# Designing a minibinder against a Sphingomonas hemerythrin-like protein

The target is a hemerythrin-like domain-containing protein from Sphingomonas.

Target sequence: MKQHVETLCRQHEELRALADDYEKELSRAQPDTMALSKCRWTLARLISAHLAYEGAHLYPALARTGGRPMETGRKMAAEMTGLGARLQAHVREWTVSAITDDWPGYCRSAKSLIAVLRARMDAEEAELYPLAMVANVA

Starting binder: MKSREDEEDEDEEEELKELLKKAKKQLRKVFRELADEIEKEIPELEKMLDSEDGDKAKKLIEEDREFIELLKKLIQ

Structure prediction before any mutation:
């Protein structure tokens, strides 16, 4: 369990660093097409890897632990598919032409996705990961 | 033999396992659609290979292909 939490925290650090870079690109008056493309797909990649890692390692281990760790894990696992679905919908809606046609709308949508991601990472670090770490001591 | 508390824990464990099965199926759909959308970008970047942005475009194509490979592994 401890090794998985350490991996997930490193993934959170990468996600936050990428989100900071992405937000800088979203502050431009006009999109830098190549830099934006890199940010969009790097974020998608990091989210995809993170959700897959949680589903394969974290939540199954919480299920086997039982008690409070399992209960908290169940609530937060339901939100995991929500983030994936938000990413999917965002990518499907915002083609290159759509971004060009409505840059302010794209920026609001992308910032909303980043905000959801940051909130989930904060909740995992505050509520879930401490429970996962304490369960291993017993 | 089992206490009521142990039975409740087993029920909740099974509920989480079922939720994870559903989540895995949903995430596979997400990963498949992401791969499909990224693949659409590659031809557009290929049009830029002869431009002054050609080196950047080549790098992005490589990154997009690596991501597609990751997504294919995650779908399996």
């Amino acid at each position: 369990m401890k090794q998985h939490v350490e991996t997930l925290c490193r993934q959170h650090e990468e996600l936050r660093a990428l989100a900071d870079d992405y937000e800088k690109e979203l502050s431009r008056a006009q999109p830098d097409t190549m830099a934006l493309s890199k940010c969009r797909w790097t974020l998608a990649r990091l989210i995809s890897a993170h959700l897959a890692y949680e589903g394969a390692h974290l939540y199954p281990a919480l299920a086997r632990t039982g008690g409070r760790p399992m209960e908290t894990g169940r609530k937060m696992a339901a939100e995991m598919t929500g983030l994936g679905a938000r990413l999917q919908a965002h990518v499907r809606e915002w083609t290159v032409s759509a971004i060009t046609d409505d840059w302010p709308g794209y920026c609001r949508s992308a910032k909303s996705l980043i905000a959801v991601l940051r909130a989930r990472m904060d909740a995992e670090e505050a509520e879930l990961y401490p429970l996962a770490m304490v369960a291993n001591v017993a | 033999m089992k206490s009521r508390e142990d039975e409740e824990d087993e029920d909740e464990e099974e509920e989480l396992k079922e939720l994870l099965k559903k989540a895995k199926k949903q995430l596979r759909k997400v990963f498949r659609e992401l791969a499909d959308e990224i693949e659409k970008e590659i031809p557009e970047l290929e049009k830029m290979l002869d431009s002054e942005d050609g080196d950047k475009a080549k790098k992005l194509i490589e990154e997009d292909r690596e991501f597609i490979e990751l997504l294919k592994k995650l779908i399996q």

Every structure and binding effect here is a computed prediction, not a measurement.

## Step 1

Applied to the starting binder, L16→I, L20→Y, F31→E and L34→Q are predicted to strongly disfavor binding. The variant cannot be placed reliably. Originally, binder F31 rests on target S48 and A52, and binder L34 on target L87 and V91, so polar replacements probably spoil the first helix's hydrophobic face.

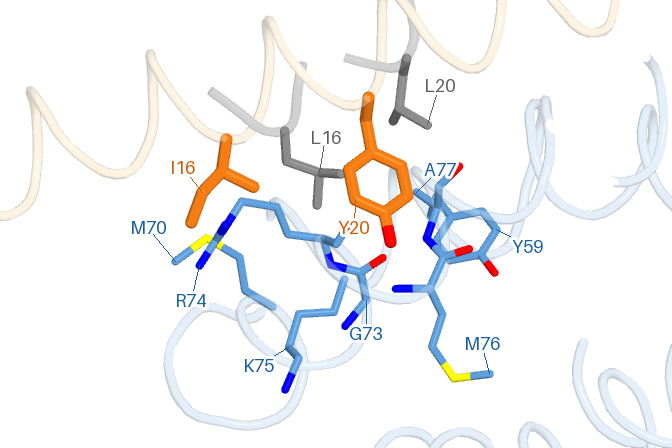
L20→Y and L16→I overlaid on the earlier pose near target Y59 and R74, with old side chains gray, new ones orange and target residues blue. Each close-up shows one of several predicted models, with close polar atoms joined by dashes; some don't hold up in repeat predictions, and the text doesn't count them.

## Step 2

The model says L16→E, K29→Q, F31→L and L74→Y greatly weaken the interface. No dependable pose emerges. Plausible costs are a charge where binder L16 lay against target A63 and R74, and reshaped packing around target S48 and A52.

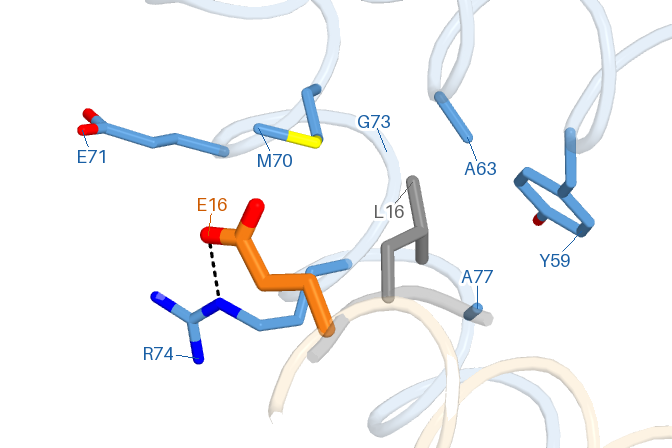
L16→E beside target A63, M70 and R74.

## Step 3

With E33→M, D53→P, L60→F and L74→V applied, predicted binding is sharply reduced. The new pose is uncertain, but methionine cannot reproduce binder E33's hydrogen bond to target Q88 or salt bridge to target R92, which may contribute.

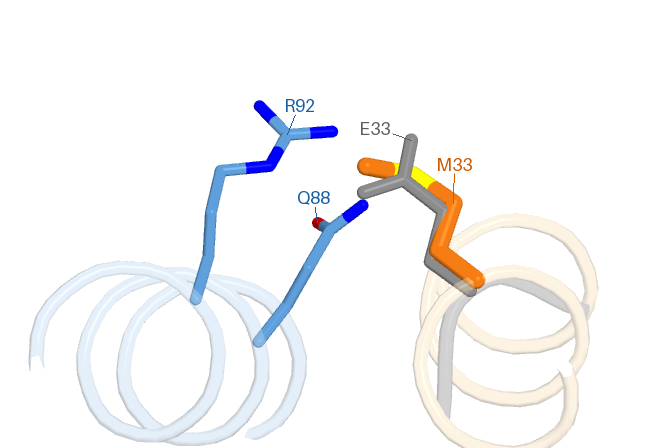
E33→M overlaid on the earlier pose, with target Q88 and R92.

## Step 4

Consider A23→T, V30→S, E33→L and A57→L. Relative to the running best, predicted affinity is much lower, with no trustworthy pose. Binder V30 had covered target G84 and Q88. Glycine leaves room on a helix surface that small, polar serine probably fills poorly.

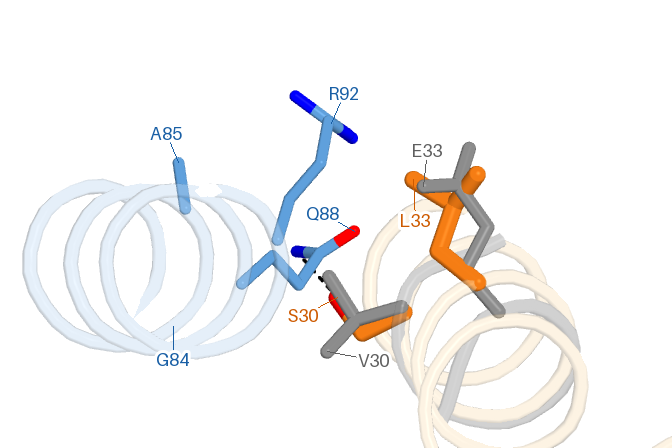
V30→S and E33→L facing target G84, Q88 and R92.

## Step 5

Once L19→F, E33→V, E63→D and F67→I are introduced, the design becomes a weaker binder in the model. Binder F19 adds contact with target R74, while binder I67 trades target A44 for W41. The likelier costs are polar: valine gives up the bonds to target Q88 and R92, and the shorter aspartate loses the salt bridge to target K38.

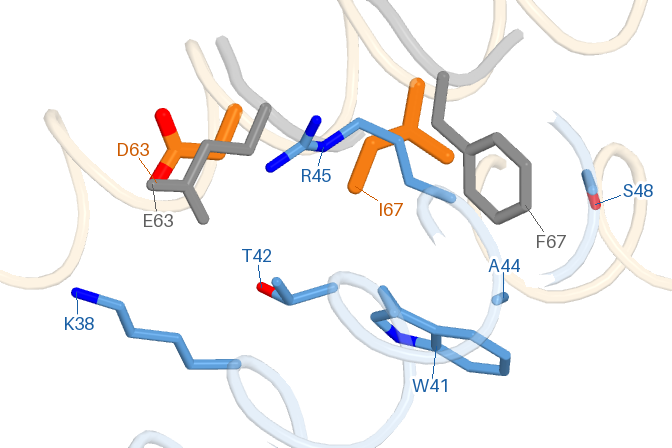
F67→I and E63→D near target K38, W41 and R45.

## Step 6

Applied to the running best, E33→N, E41→Q, L45→I and L74→K are expected to disfavor binding heavily. Without a reliable pose, the cause is uncertain. Asparagine removes the charge that paired with target R92, and lysine brings one to where leucine touched the uncharged target S48 and A52.

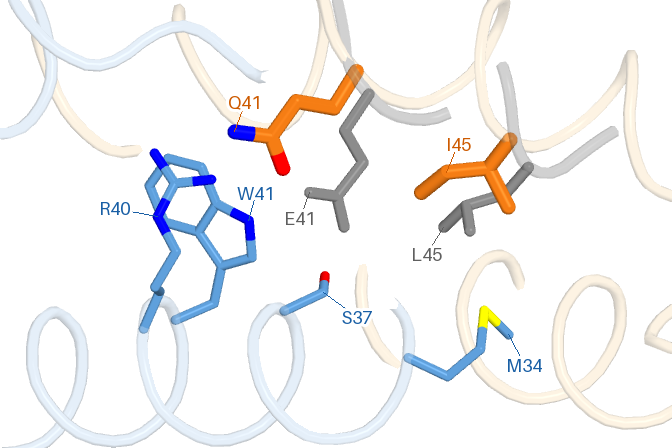
E41→Q and L45→I overlaid on the earlier pose, with target M34, S37 and W41.

## Step 7

The model says E12→K, A23→L, L27→A and F67→I weaken the interface severely. Binder K12 turns a like-charge pairing with target E71 into a salt bridge, and binder L23 reaches target A77, M80 and T81. However, binder A27 loses leucine's hold on target L51 and M80, a hydrophobic loss that may outweigh those gains.

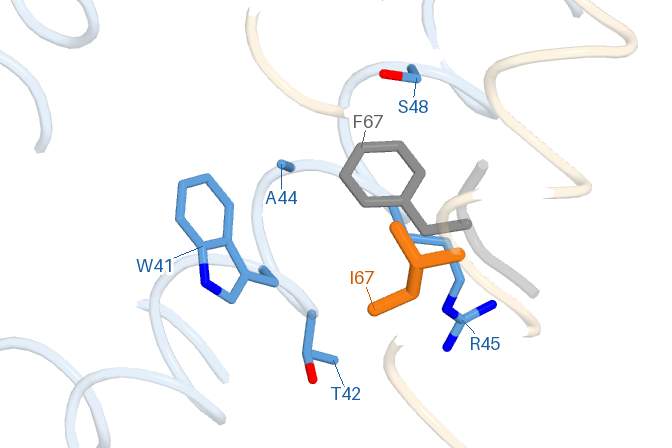
F67→I beside target W41, A44 and R45.

## Step 8

With E13→Y, L16→D, L34→V and E63→W applied, modeled binding is greatly reduced. Binder D16 gains a salt bridge to target R74, but neither it nor binder Y13 holds target A63. The smaller valine loses target L87, and tryptophan exchanges the target K38 salt bridge for contact with target W41, T42 and R45. The new contacts apparently fail to compensate.

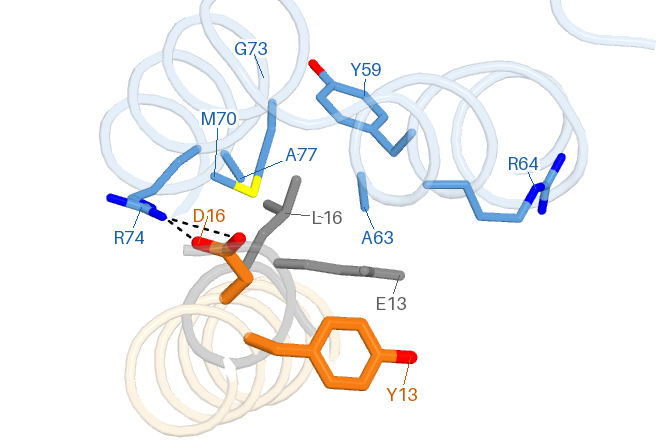
L16→D and E13→Y near target A63, M70 and R74.

## Step 9

Consider L27→H, F31→L, I38→L and L70→E. Computed affinity falls far below the running best. Binder H27 loses target M80, and binder L31 only grazes target S48, where phenylalanine covered both it and target A52. Thinner central packing seems to cost more than binder E70's new salt bridge to target R45 returns.

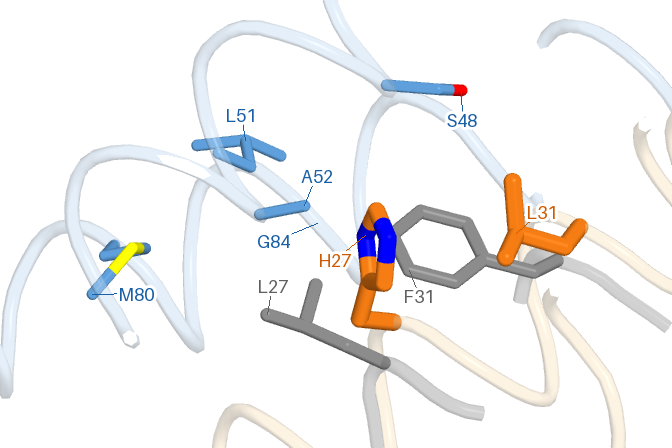
L27→H and F31→L among target S48, L51, A52 and M80.

## Step 10

Once L19→F, K29→A, L34→F and E37→Q are introduced, the design is predicted to bind more tightly. It becomes the running best, with all four replacements carried forward.

Binder F34 keeps target L87 and V91 while reaching target W41 and A44, suggesting that the ring spans this hydrophobic patch better than leucine. Binder Q37 adds target W41 and T95 and a hydrogen bond to the target V91 backbone. Binder F19 adds target R74, as in the unsuccessful step 5, while binder A29 remains peripheral. No replacement can be credited alone.

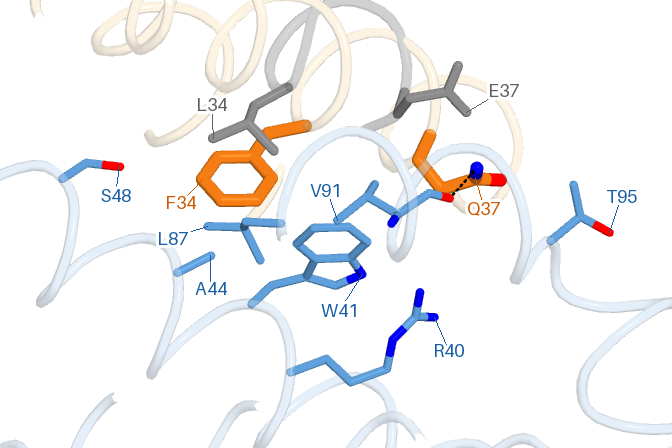
L34→F and E37→Q among target W41, A44, L87 and V91.

## Step 11

Applied to the running best, D9→P, E12→K, E33→V and E63→D disfavor binding in the model. Binder P9 loses target M70, and binder K12 finds no steady partner. As in step 5, the salt bridges to target R92 and K38 disappear together, suggesting that at least one matters.

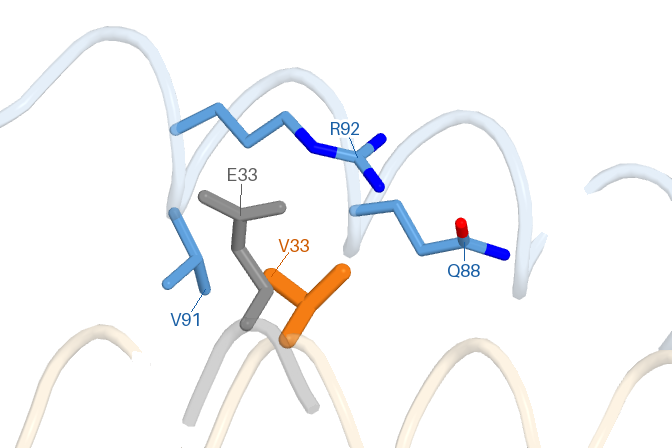
E33→V against target Q88, V91 and R92.

## Step 12

The model says F34→Y, L60→M, F67→S and L71→Y weaken the interface. The pose shifts, and binder Y34 loses target W41, A44 and L87, perhaps because its hydroxyl is awkward to bury. Serine gives up binder F67's packing against target A44 and R45, although binder Y71 gains a hydrogen bond to the target W41 backbone.

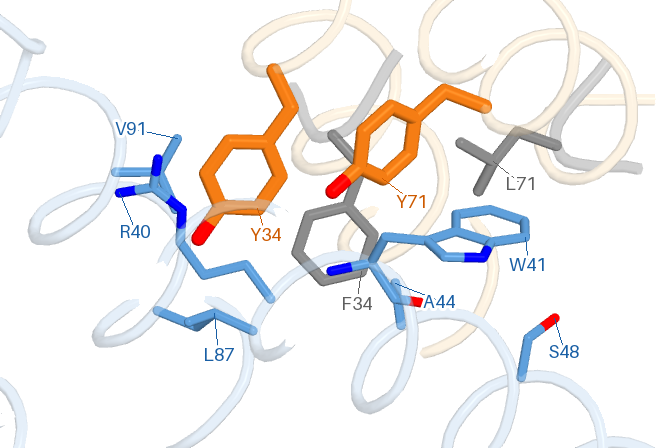
F34→Y and L71→Y near target R40, W41 and V91.

## Step 13

With Q26→E, E33→K, Q37→E and A57→V applied, binding is expected to drop steeply. No credible pose is available to explain it. Lysine could repel target R92, and glutamate cannot donate the hydrogen bond that binder Q37 made to the target V91 backbone.

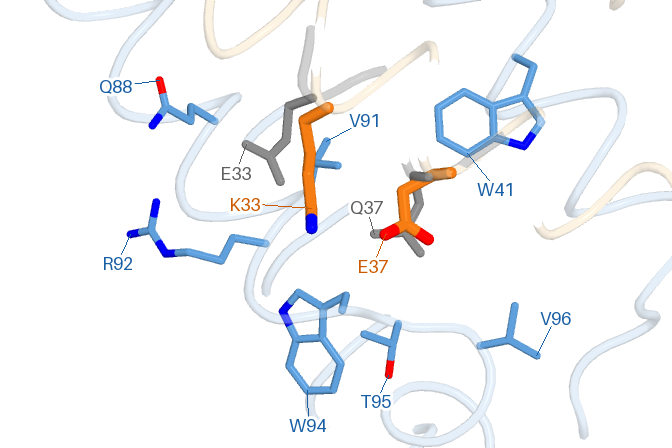
Q37→E and E33→K near target W41, V91 and R92.

## Step 14

Consider E12→W, F34→V, Q37→T and I38→M. Against the running best, modeled affinity is lowered. Binder W12 touches target M70, and binder M38 retains target W41. However, valine loses target A44 and L87, and threonine loses the bond to the target V91 backbone. These short, branched side chains probably lack the reach.

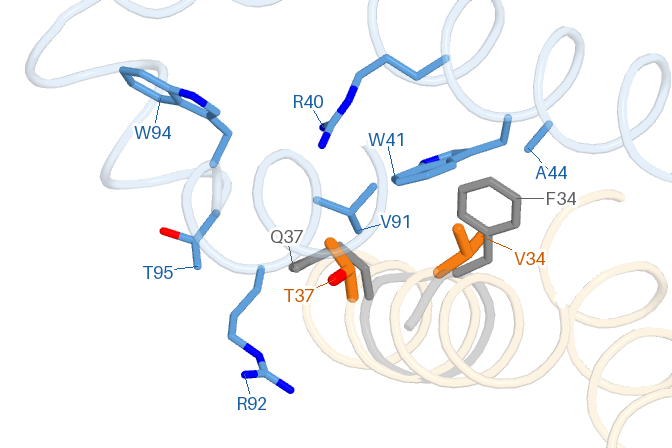
Q37→T and F34→V beside target W41, A44 and V91.

## Step 15

Once D9→P, E15→Y, D64→F and L70→M are introduced, the design becomes a tighter binder in the prediction. All four carry forward into the new running best.

Binder F64 lies against target S37 and W41, where aspartate hardly made contact. Flexible binder M70 reaches target S48 and A49, where leucine had no steady partner. Binder Y15 stays against target R74 without the former salt bridge, and binder P9 loses target M70. Broader packing by the second helix plausibly explains the gain, though nothing isolates it.

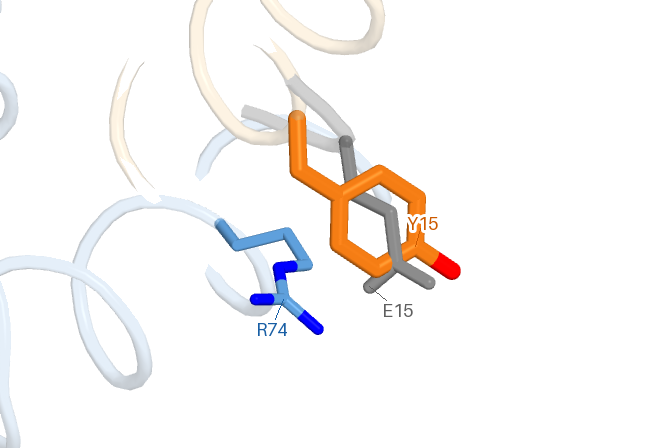
E15→Y beside target R74.

## Step 16

Applied to the running best, E13→W, K22→N, D53→V and F67→Y are predicted to disfavor binding. The replaced residues' contacts do not explain this: binder Y67 keeps its packing and adds hydrogen bonds to target A44, R45 and S48, while binder V53 gains target M34. Losses elsewhere, including binder A23's contacts with target M80 and T81, may matter.

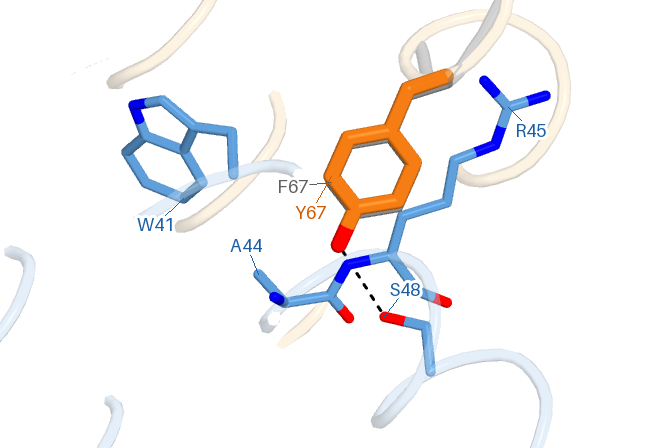
F67→Y among target A44, R45 and S48.

## Step 17

The model says E13→Y, Y15→H, E41→R and L60→Y greatly weaken the interface. Binder E41 had hydrogen bonds to target S37 and W41 and a salt bridge to target R40. Arginine loses these and bonds to target T33 instead, making charge reversal a likely cost. Binder Y60 also trades target K38 for M34.

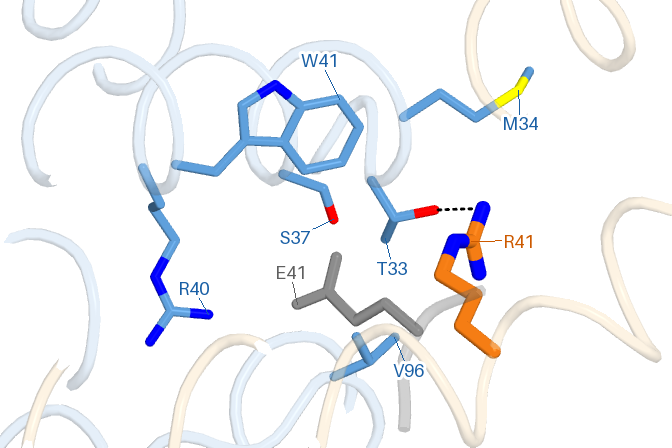
E41→R near target T33, S37, R40 and W41.

## What the predictions favor

The best design overall comes from step 15 and includes the replacements from step 10.

Final binder: MKSREDEEPEDEEEYLKEFLKKAKKQLRAVFREFADQIEKEIPELEKMLDSEDGDKAKKLIEEFREFIEMLKKLIQ

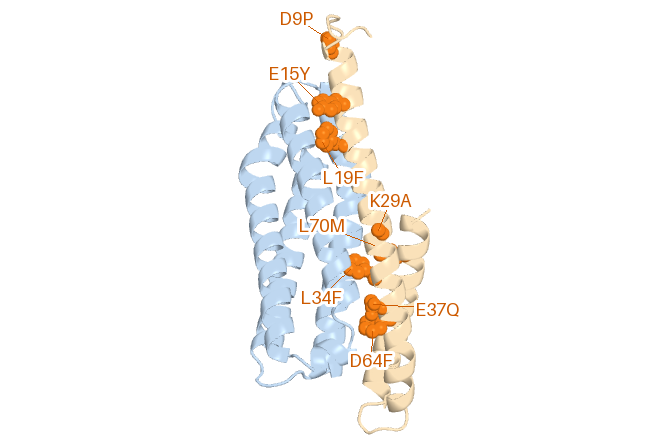
The final complex, with the target pale blue, the binder pale orange and side chains changed from the start as orange spheres.

Because replacements always came in groups, individual preferences are inferences. The predictions favor a continuous hydrophobic face on the first helix: binder L16 against target A63, binder L27 against target L51 and M80, binder V30 over target G84, and binder F31 against target S48. Around target W41, they favor aromatic binder F34 and F64 alongside the neutral amide of binder Q37. Binder F67, M70 and L74 extend nonpolar coverage over target A44, R45, S48 and A49.

The favored charges are glutamates facing basic residues: binder E33 with target R92, binder E41 with target R40, and binder E63 with target K38.

The predictions argue against shrinking the hydrophobic anchors or making them polar, adding hydroxyls to binder F34 or F67, and shortening, neutralizing or reversing those glutamates. Variants that gain a salt bridge while giving up established packing fare poorly, so preserve the packing first.